Scientist: The target is an HPt domain-containing protein from Spirochaetales: MTGNMGKYNWEASAAQIGLAEIVFKRMVEIFIRETEADLKKLEQSCDLGDSEEIVLTAHHIKGAALNMEFNKLAQAAKNLENEARQGKLESAARSRAIIETELVEIRHSLS

The starting binder is a nanobody, numbered sequentially along its chain: QVQLQESGGGLVQPGGSLRLSCAASGTDLSDSSVGWYRQAPGKERELVASIFRGGSTVYAESVEGRFTISRDNVKNTLYLQMNSLKPEDTAMYYCRDNDRHSWGQGTQVTVSS

This is the structural model for those sequences.
């Protein structure tokens, strides 16, 4: 992971794509908000056993995380997507928890 | 297979306007962060603007206030309205489905007196 040395380096990440740091941090804020909405949807889908919706939602999180280069979060979303396709709900819960933890870390690094 | 087709580029004088379009197939643009990127000769490709799934937008500082990104979910088309164009806006402009890492072929914008 080539991000912040203490966890995330927003200045370096922004420079990689030609943006001012403050604009990149705005992108991170949007990512957090949208991923929080996805996590709420995942909770509901898991409660209902709706594997198809879990797959779709995990796929969206994976794509967004890859775009932001949040690779650990993206890997957890990929695992969740695959586990939901296989009906492995116990493993999917673990992967969902990793996503939640990584999102908390991203939020703390933003402030 | 995701396919993105840009159009609307061309030659325009400084201060002029253009509107770029990106028609998508094989993907629903409303399900992704999508954006416009540009690459000027001898420079690295840079983000111009993105629109996120929820409708939030970000812009490169150099285009803020002059460019507007928008999306028509019915037509599955991404737009970039470019006003007050400057010579430094000259570049190949690419549409991208950010979450799927899919690129269009690009459309040339040339701003010259």

Where do they meet?

Colleague: Mostly on the target's helices. The binder's CDR2 covers a stretch from Met27 to Asp38, CDR1 and CDR3 face another from His60 to Asn67, and framework Leu47 reaches target Leu19 in a loop. Every structure and outcome here comes from computation, not from a lab measurement.

Scientist: The first candidate is Ser33Trp in CDR1, where the serine only grazes target Asn67. Is that positive, negative or null for affinity?

Colleague: Strongly negative, the predictions say. No reliable binding pose emerges, so this design may not accommodate the bulky ring.

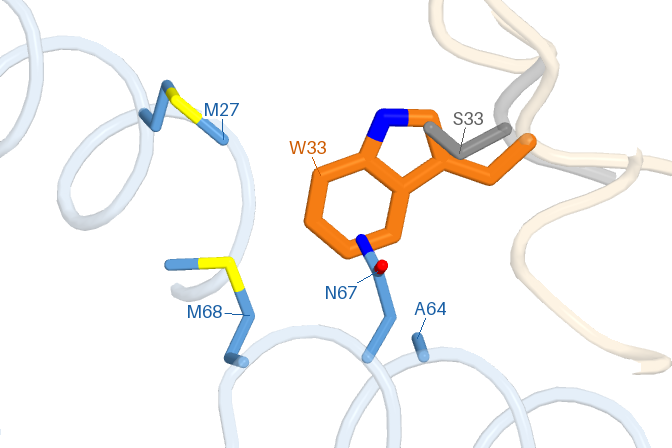
Ser33Trp, overlaid on the earlier pose near target Met27, Ala64, Asn67 and Met68, with the old side chain gray, the new one orange and target residues blue. Each close-up shows one of several predicted models, with close polar atoms joined by dashes; some don't hold up in repeat predictions, and the text doesn't count them.

Scientist: Asp31, also in CDR1, rests against target His60. With Asp31Asn, would binding get stronger?

Colleague: No, it is predicted to weaken sharply, with no convincing pose. Asparagine keeps the shape but drops the charge, which may matter in these surroundings.

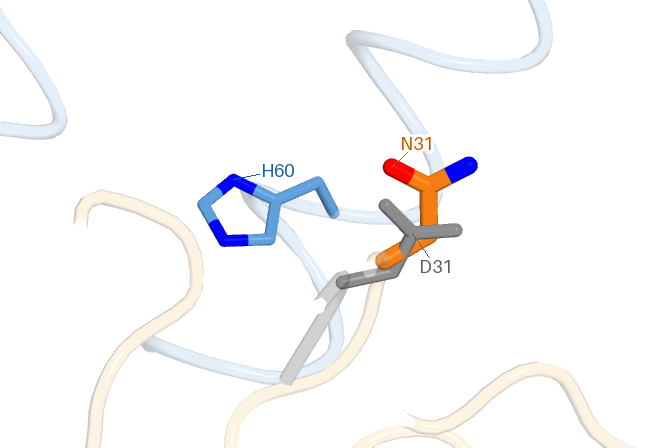
Asp31Asn beside target His60.

Scientist: Back at the serine near target Asn67, would Ser33Glu tighten or loosen the grip?

Colleague: Loosen it greatly, as modelled. The pose is again uncertain, leaving no contacts to explain why.

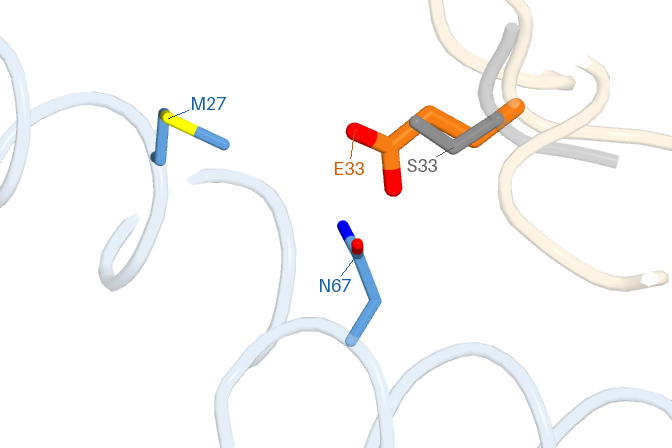
Ser33Glu near target Met27 and Asn67.

Scientist: Val58 in CDR2 touches target Met27. Is Val58Ile likely to harm binding?

Colleague: No, it is predicted to help, and it becomes the baseline. Isoleucine keeps Met27 and also reaches target Val23, Arg26 and Ile30. Its extra carbon probably fills out a largely hydrophobic patch.

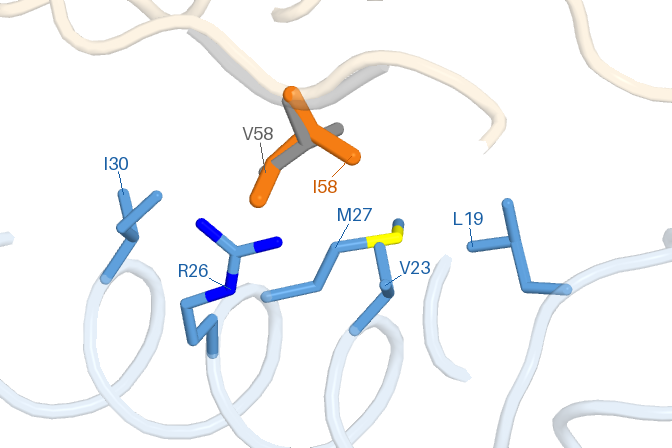
Val58Ile among target Val23, Arg26, Met27 and Ile30.

Scientist: Take Asp31Asn, Ile58Leu and Asn98Asp together. Asp31 lies on target His60, Ile58 on that patch, and CDR3's Asn98 on target Asn67. Does this candidate bind more tightly than the baseline?

Colleague: No, far less tightly, by prediction. Asn31 only brushes His60, Leu58 misses Ile30, and Asp98 stays on Asn67. Binder Arg53 also loses its salt bridge to target Glu34. The blame can't be assigned to one mutation.

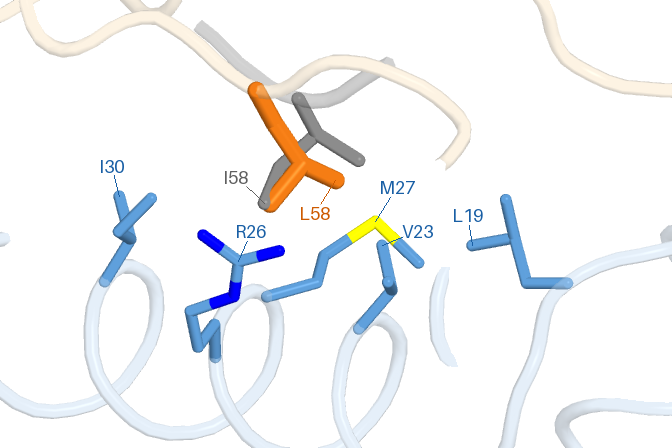
Ile58Leu near target Val23, Arg26, Met27 and Ile30.

Scientist: Ser32 in CDR1 has no steady contact with the target. Could you tell me whether Ser32Thr loses or gains affinity?

Colleague: Neither is expected, so the baseline stays. Threonine makes no lasting contact either, so its extra methyl probably has nothing to pack against.

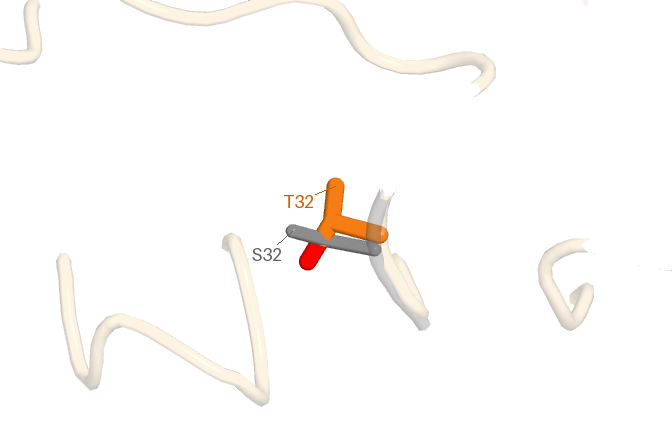
Ser32Thr, with no target residue close enough to draw.

Scientist: How would you rate Asp31Asn, Gly54Tyr and Arg100Tyr combined? Asp31 touches target His60, CDR2's Gly54 hydrogen-bonds through its backbone to target Glu34, and CDR3's Arg100 has no stable partner.

Colleague: Positive, in the predictions, and all three enter the baseline. Tyr54 keeps the backbone bond, packs against Glu34 and Ala37, and hydrogen-bonds to Asp38. Tyr100 lies against target His59 and His60, while binder Asn31, through its backbone, and Asp99 hydrogen-bond to His60. Arg53 gives up its Glu34 salt bridge. The added aromatic surface plausibly outweighs that, though the credit belongs to the set.

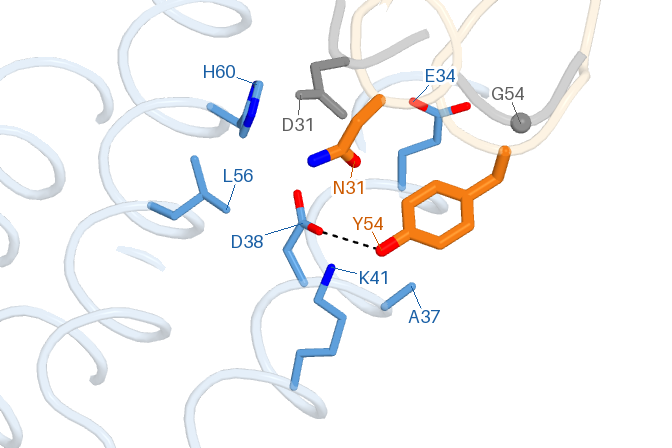
Gly54Tyr and Asp31Asn with target Glu34, Ala37, Asp38 and His60.

Scientist: So Tyr54 now spans target Glu34, Ala37 and Asp38. Would Tyr54Lys strengthen binding?

Colleague: No, the computed binding weakens. Lysine holds on to Glu34 but loses Ala37 and Asp38. A positive charge looks suited to these acids, yet apparently can't replace the ring and hydroxyl.

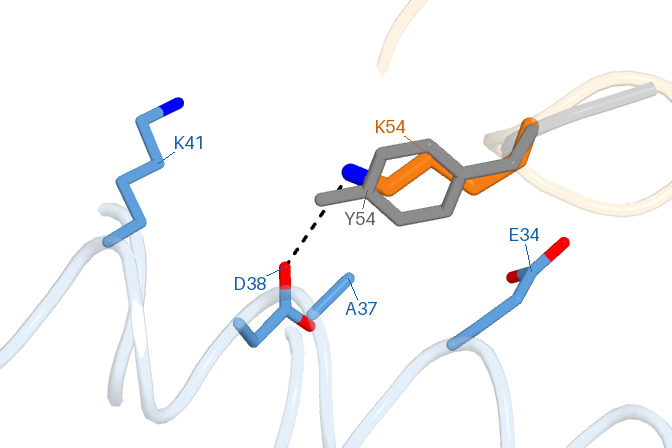
Tyr54Lys near target Glu34, Ala37, Asp38 and Lys41.

Scientist: Would Tyr54His, Ile58Glu and Asp99Glu together tighten or loosen the grip? They replace the tyrosine by target Asp38, the isoleucine on Met27 and the aspartate bonded to His60.

Colleague: Loosen it drastically, as predicted, with no dependable pose. A charge on the hydrophobic patch is one suspect, but the mutations are confounded.

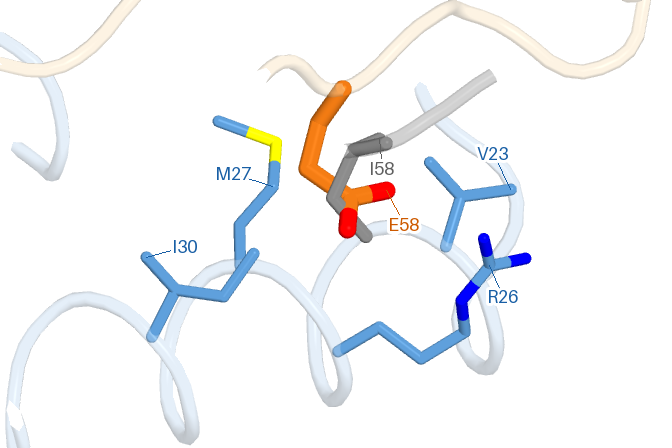
Ile58Glu near target Val23, Arg26, Met27 and Ile30.

Scientist: Is Tyr54His alone likely to be harmful, given tyrosine's contacts with target Glu34, Ala37 and Asp38?

Colleague: Yes, it is predicted to be very harmful. Histidine adds a hydrogen bond to Glu34 but reaches neither Ala37 nor Asp38, and binder Phe52 slips off Glu34. The shorter reach probably hurts, though the contacts don't fully explain why it fares worse than lysine.

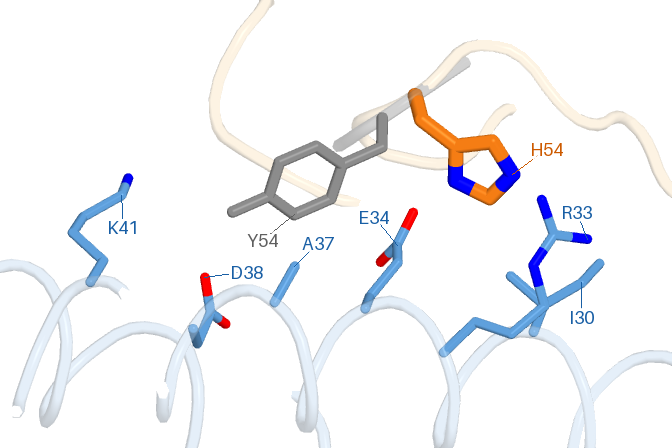
Tyr54His near target Glu34, Ala37 and Asp38.

Scientist: In the current baseline, Ser32 just skims target His60. Does Ser32Asn bind more tightly?

Colleague: No, about as tightly, in the model, so it isn't kept. Asparagine also only skims His60, and binder Asp99 loses its packing there. Position 32 seems peripheral.

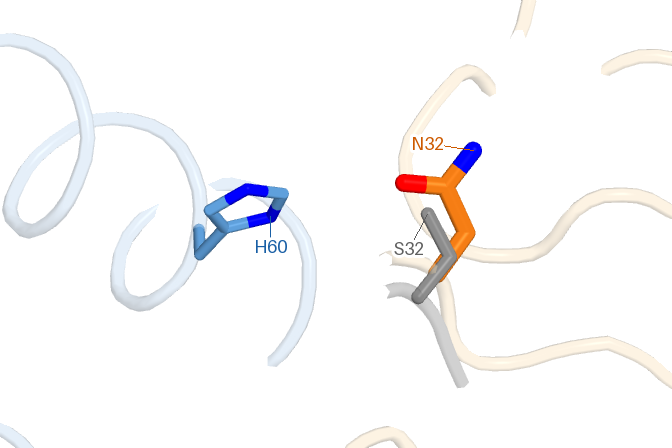
Ser32Asn beside target His60.

Scientist: Does a candidate with Asn31Val, Phe52Leu and Tyr54Asn lose or gain affinity? Asn31 bonds to target His60, CDR2's Phe52 covers Met27, Ile30 and Glu34, and Tyr54 reaches Asp38.

Colleague: It is expected to lose a great deal, and no trustworthy pose appears. Removing two neighbouring rings could strip away much of CDR2's packing, but their effects can't be separated here.

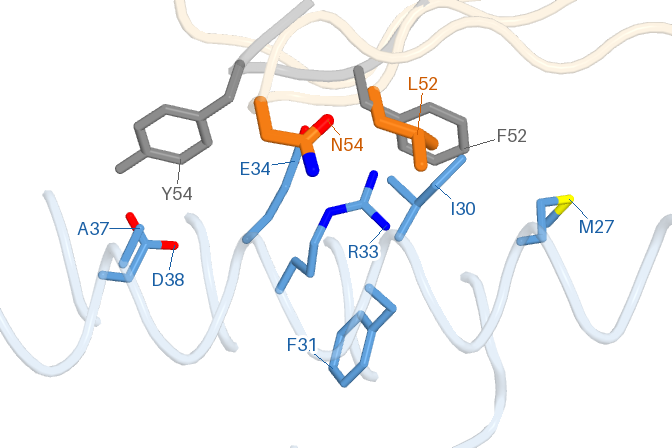
Tyr54Asn and Phe52Leu, overlaid on the earlier pose near target Met27, Ile30, Glu34 and Asp38.

Scientist: Then rate Phe52Leu by itself, replacing the ring on target Met27, Ile30 and Glu34.

Colleague: Strongly negative, as computed, again without a settled pose. Leucine is hydrophobic too, so the site probably needs phenylalanine's size and flat face. This mutation could suffice to explain the previous result.

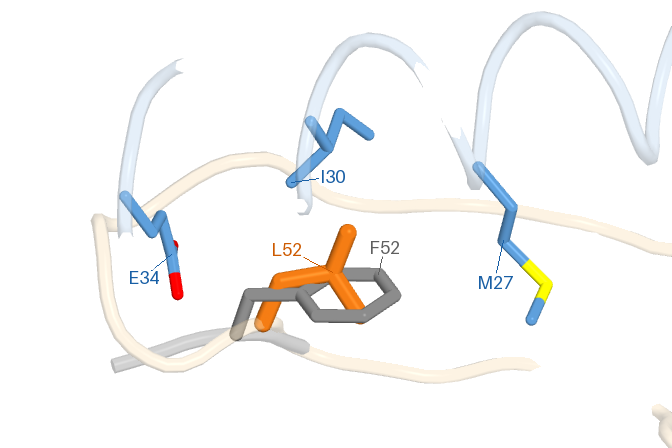
Phe52Leu, overlaid on the earlier pose near target Met27, Ile30 and Glu34.

Scientist: Asn98 leans on target Asn67. If the binder carried Asn98Gly, would binding get stronger?

Colleague: No, predicted binding stays about the same, and the baseline stands. Glycine makes only glancing contact with target Gly63 and Asn67, while binder Leu47 picks up Met27. The asparagine side chain seems dispensable.

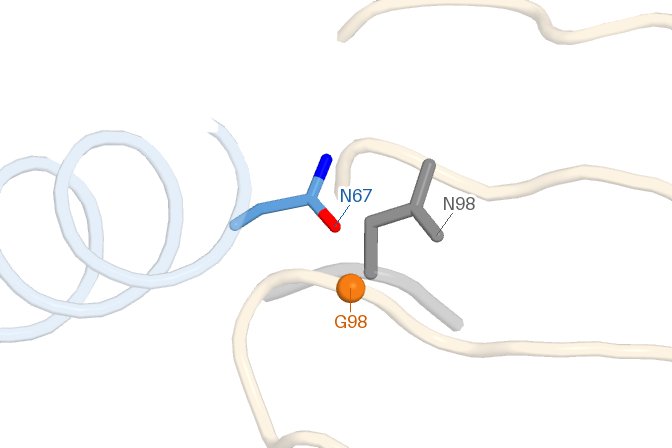
Asn98Gly beside target Asn67.

Scientist: Ile58 sits among target Val23, Arg26, Met27 and Ile30. Would Ile58Asp tighten or loosen the grip?

Colleague: Loosen it severely, the modelling suggests, and the pose becomes unreliable. Despite nearby Arg26, the patch is mostly nonpolar, so burying a short, charged side chain is probably costly.

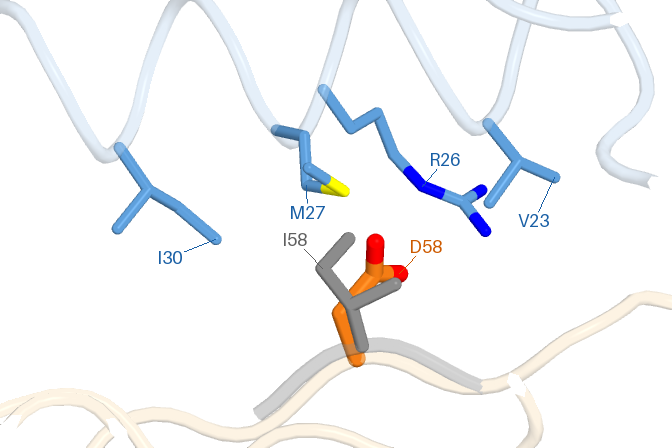
Ile58Asp, overlaid on the earlier pose near target Val23, Arg26, Met27 and Ile30.

Scientist: Are Phe52Ile, Asn98Thr and His101Asp likely to be harmful together? Phe52 covers target Met27 and Ile30, and Asn98 touches Asn67. His101, in CDR3, hydrogen-bonds to the backbone of target Gly63 and packs against Leu66 and Asn67.

Colleague: Yes, very harmful, by prediction, with no credible pose. Losing the ring at 52 fits the leucine result, although the other mutations may contribute.

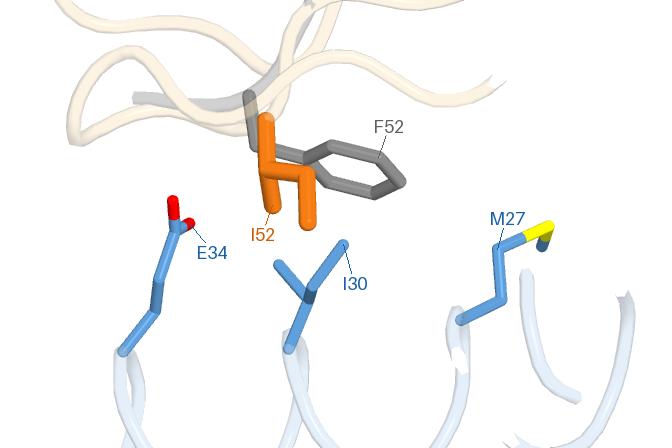
Phe52Ile, overlaid on the earlier pose near target Met27, Ile30 and Glu34.

Scientist: What about Phe52Leu, Tyr54Phe and His101Phe, changing the residues on target Ile30, Asp38 and Gly63 respectively? Does that candidate bind more tightly?

Colleague: No, its predicted binding is far weaker, and the pose is unresolved. The new phenylalanines can't make side-chain hydrogen bonds, but Phe52Leu is already damaging alone, so we learn little about them.

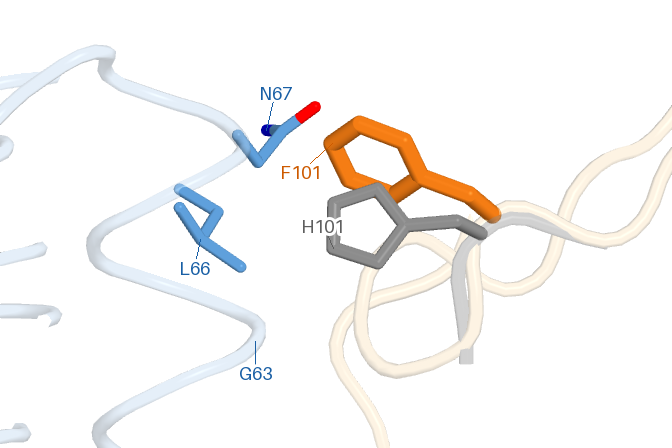
His101Phe, overlaid on the earlier pose near target Gly63, Leu66 and Asn67.

Scientist: Ser33 has no steady target contact in the current baseline. Does Ser33Trp lose or gain affinity here?

Colleague: It gains predicted affinity and joins the baseline. Tryptophan packs against target Met27, Ala64, Asn67 and Met68, bridging the two helical stretches. The same mutation fares very badly in the starting design. Perhaps the changes at 31, 54, 58 and 100 settle the binder so that the ring fits, though the contacts don't show which matters.

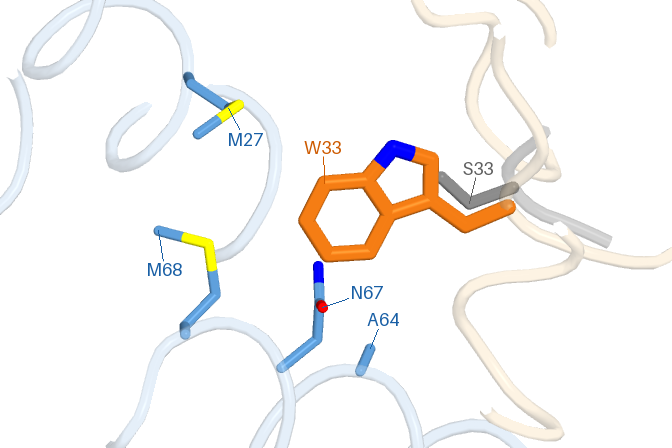
Ser33Trp among target Met27, Ala64, Asn67 and Met68.

Scientist: Rate Arg53Pro, Arg96Ala and Tyr100Phe together. Arg53 forms a salt bridge with target Asp38, bonds through its backbone to Glu34 and touches His60. Arg96, in CDR3, hydrogen-bonds to Asn67, and Tyr100 lies on His59 and His60.

Colleague: Strongly negative, according to the predictions. Proline, which has neither a charge nor a backbone NH, only grazes Glu34 and His60, while Ala96 and Phe100 make no steady contact. Binder Asn98 gains a backbone bond to Asn67, but Trp33 loses Ala64 and Asp99 loses its bond to His60. The polar network seems to unravel, with no single cause isolated.

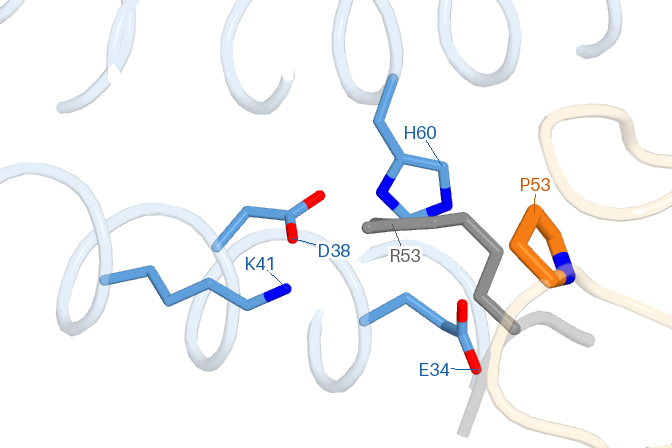
Arg53Pro near target Glu34, Asp38, Lys41 and His60.

Scientist: Which design comes out best overall?

Colleague: The one carrying Asp31Asn, Ser33Trp, Gly54Tyr, Val58Ile and Arg100Tyr. It has a confidently modelled interface and is predicted to bind far better than the start: QVQLQESGGGLVQPGGSLRLSCAASGTDLSNSWVGWYRQAPGKERELVASIFRYGSTIYAESVEGRFTISRDNVKNTLYLQMNSLKPEDTAMYYCRDNDYHSWGQGTQVTVSS

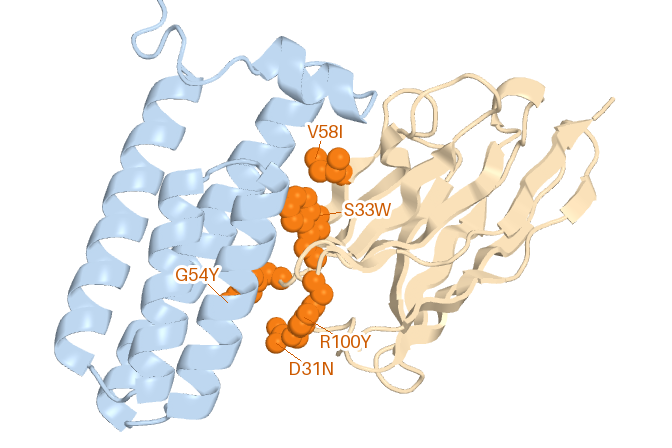
The whole final complex, with the target pale blue, the binder pale orange and the side chains that differ from the start as orange spheres.

Scientist: So what does this target want from a binder?

Colleague: The predictions favor hydrophobic packing around target Met27 and Ile30: isoleucine at binder position 58, phenylalanine at 52 and, once the other mutations are present, tryptophan at 33. At 54 they favor tyrosine, whose ring and hydroxyl span target Glu34, Ala37 and Asp38.

Polar contacts frame that core. Binder Arg53 pairs with Asp38, Asn31 and Asp99 bond to His60 with Tyr100 alongside, and Arg96 and His101 hold Asn67 and Gly63, though their individual worth remains unresolved. Position 32 tolerates small polar residues, and 98 tolerates glycine.

The predictions argue against an acid at 58, an aliphatic residue at 52, and lysine or histidine at 54. They also warn against judging a mutation in just one background, since Asp31Asn and Ser33Trp each fare badly in the starting design yet both belong to the best.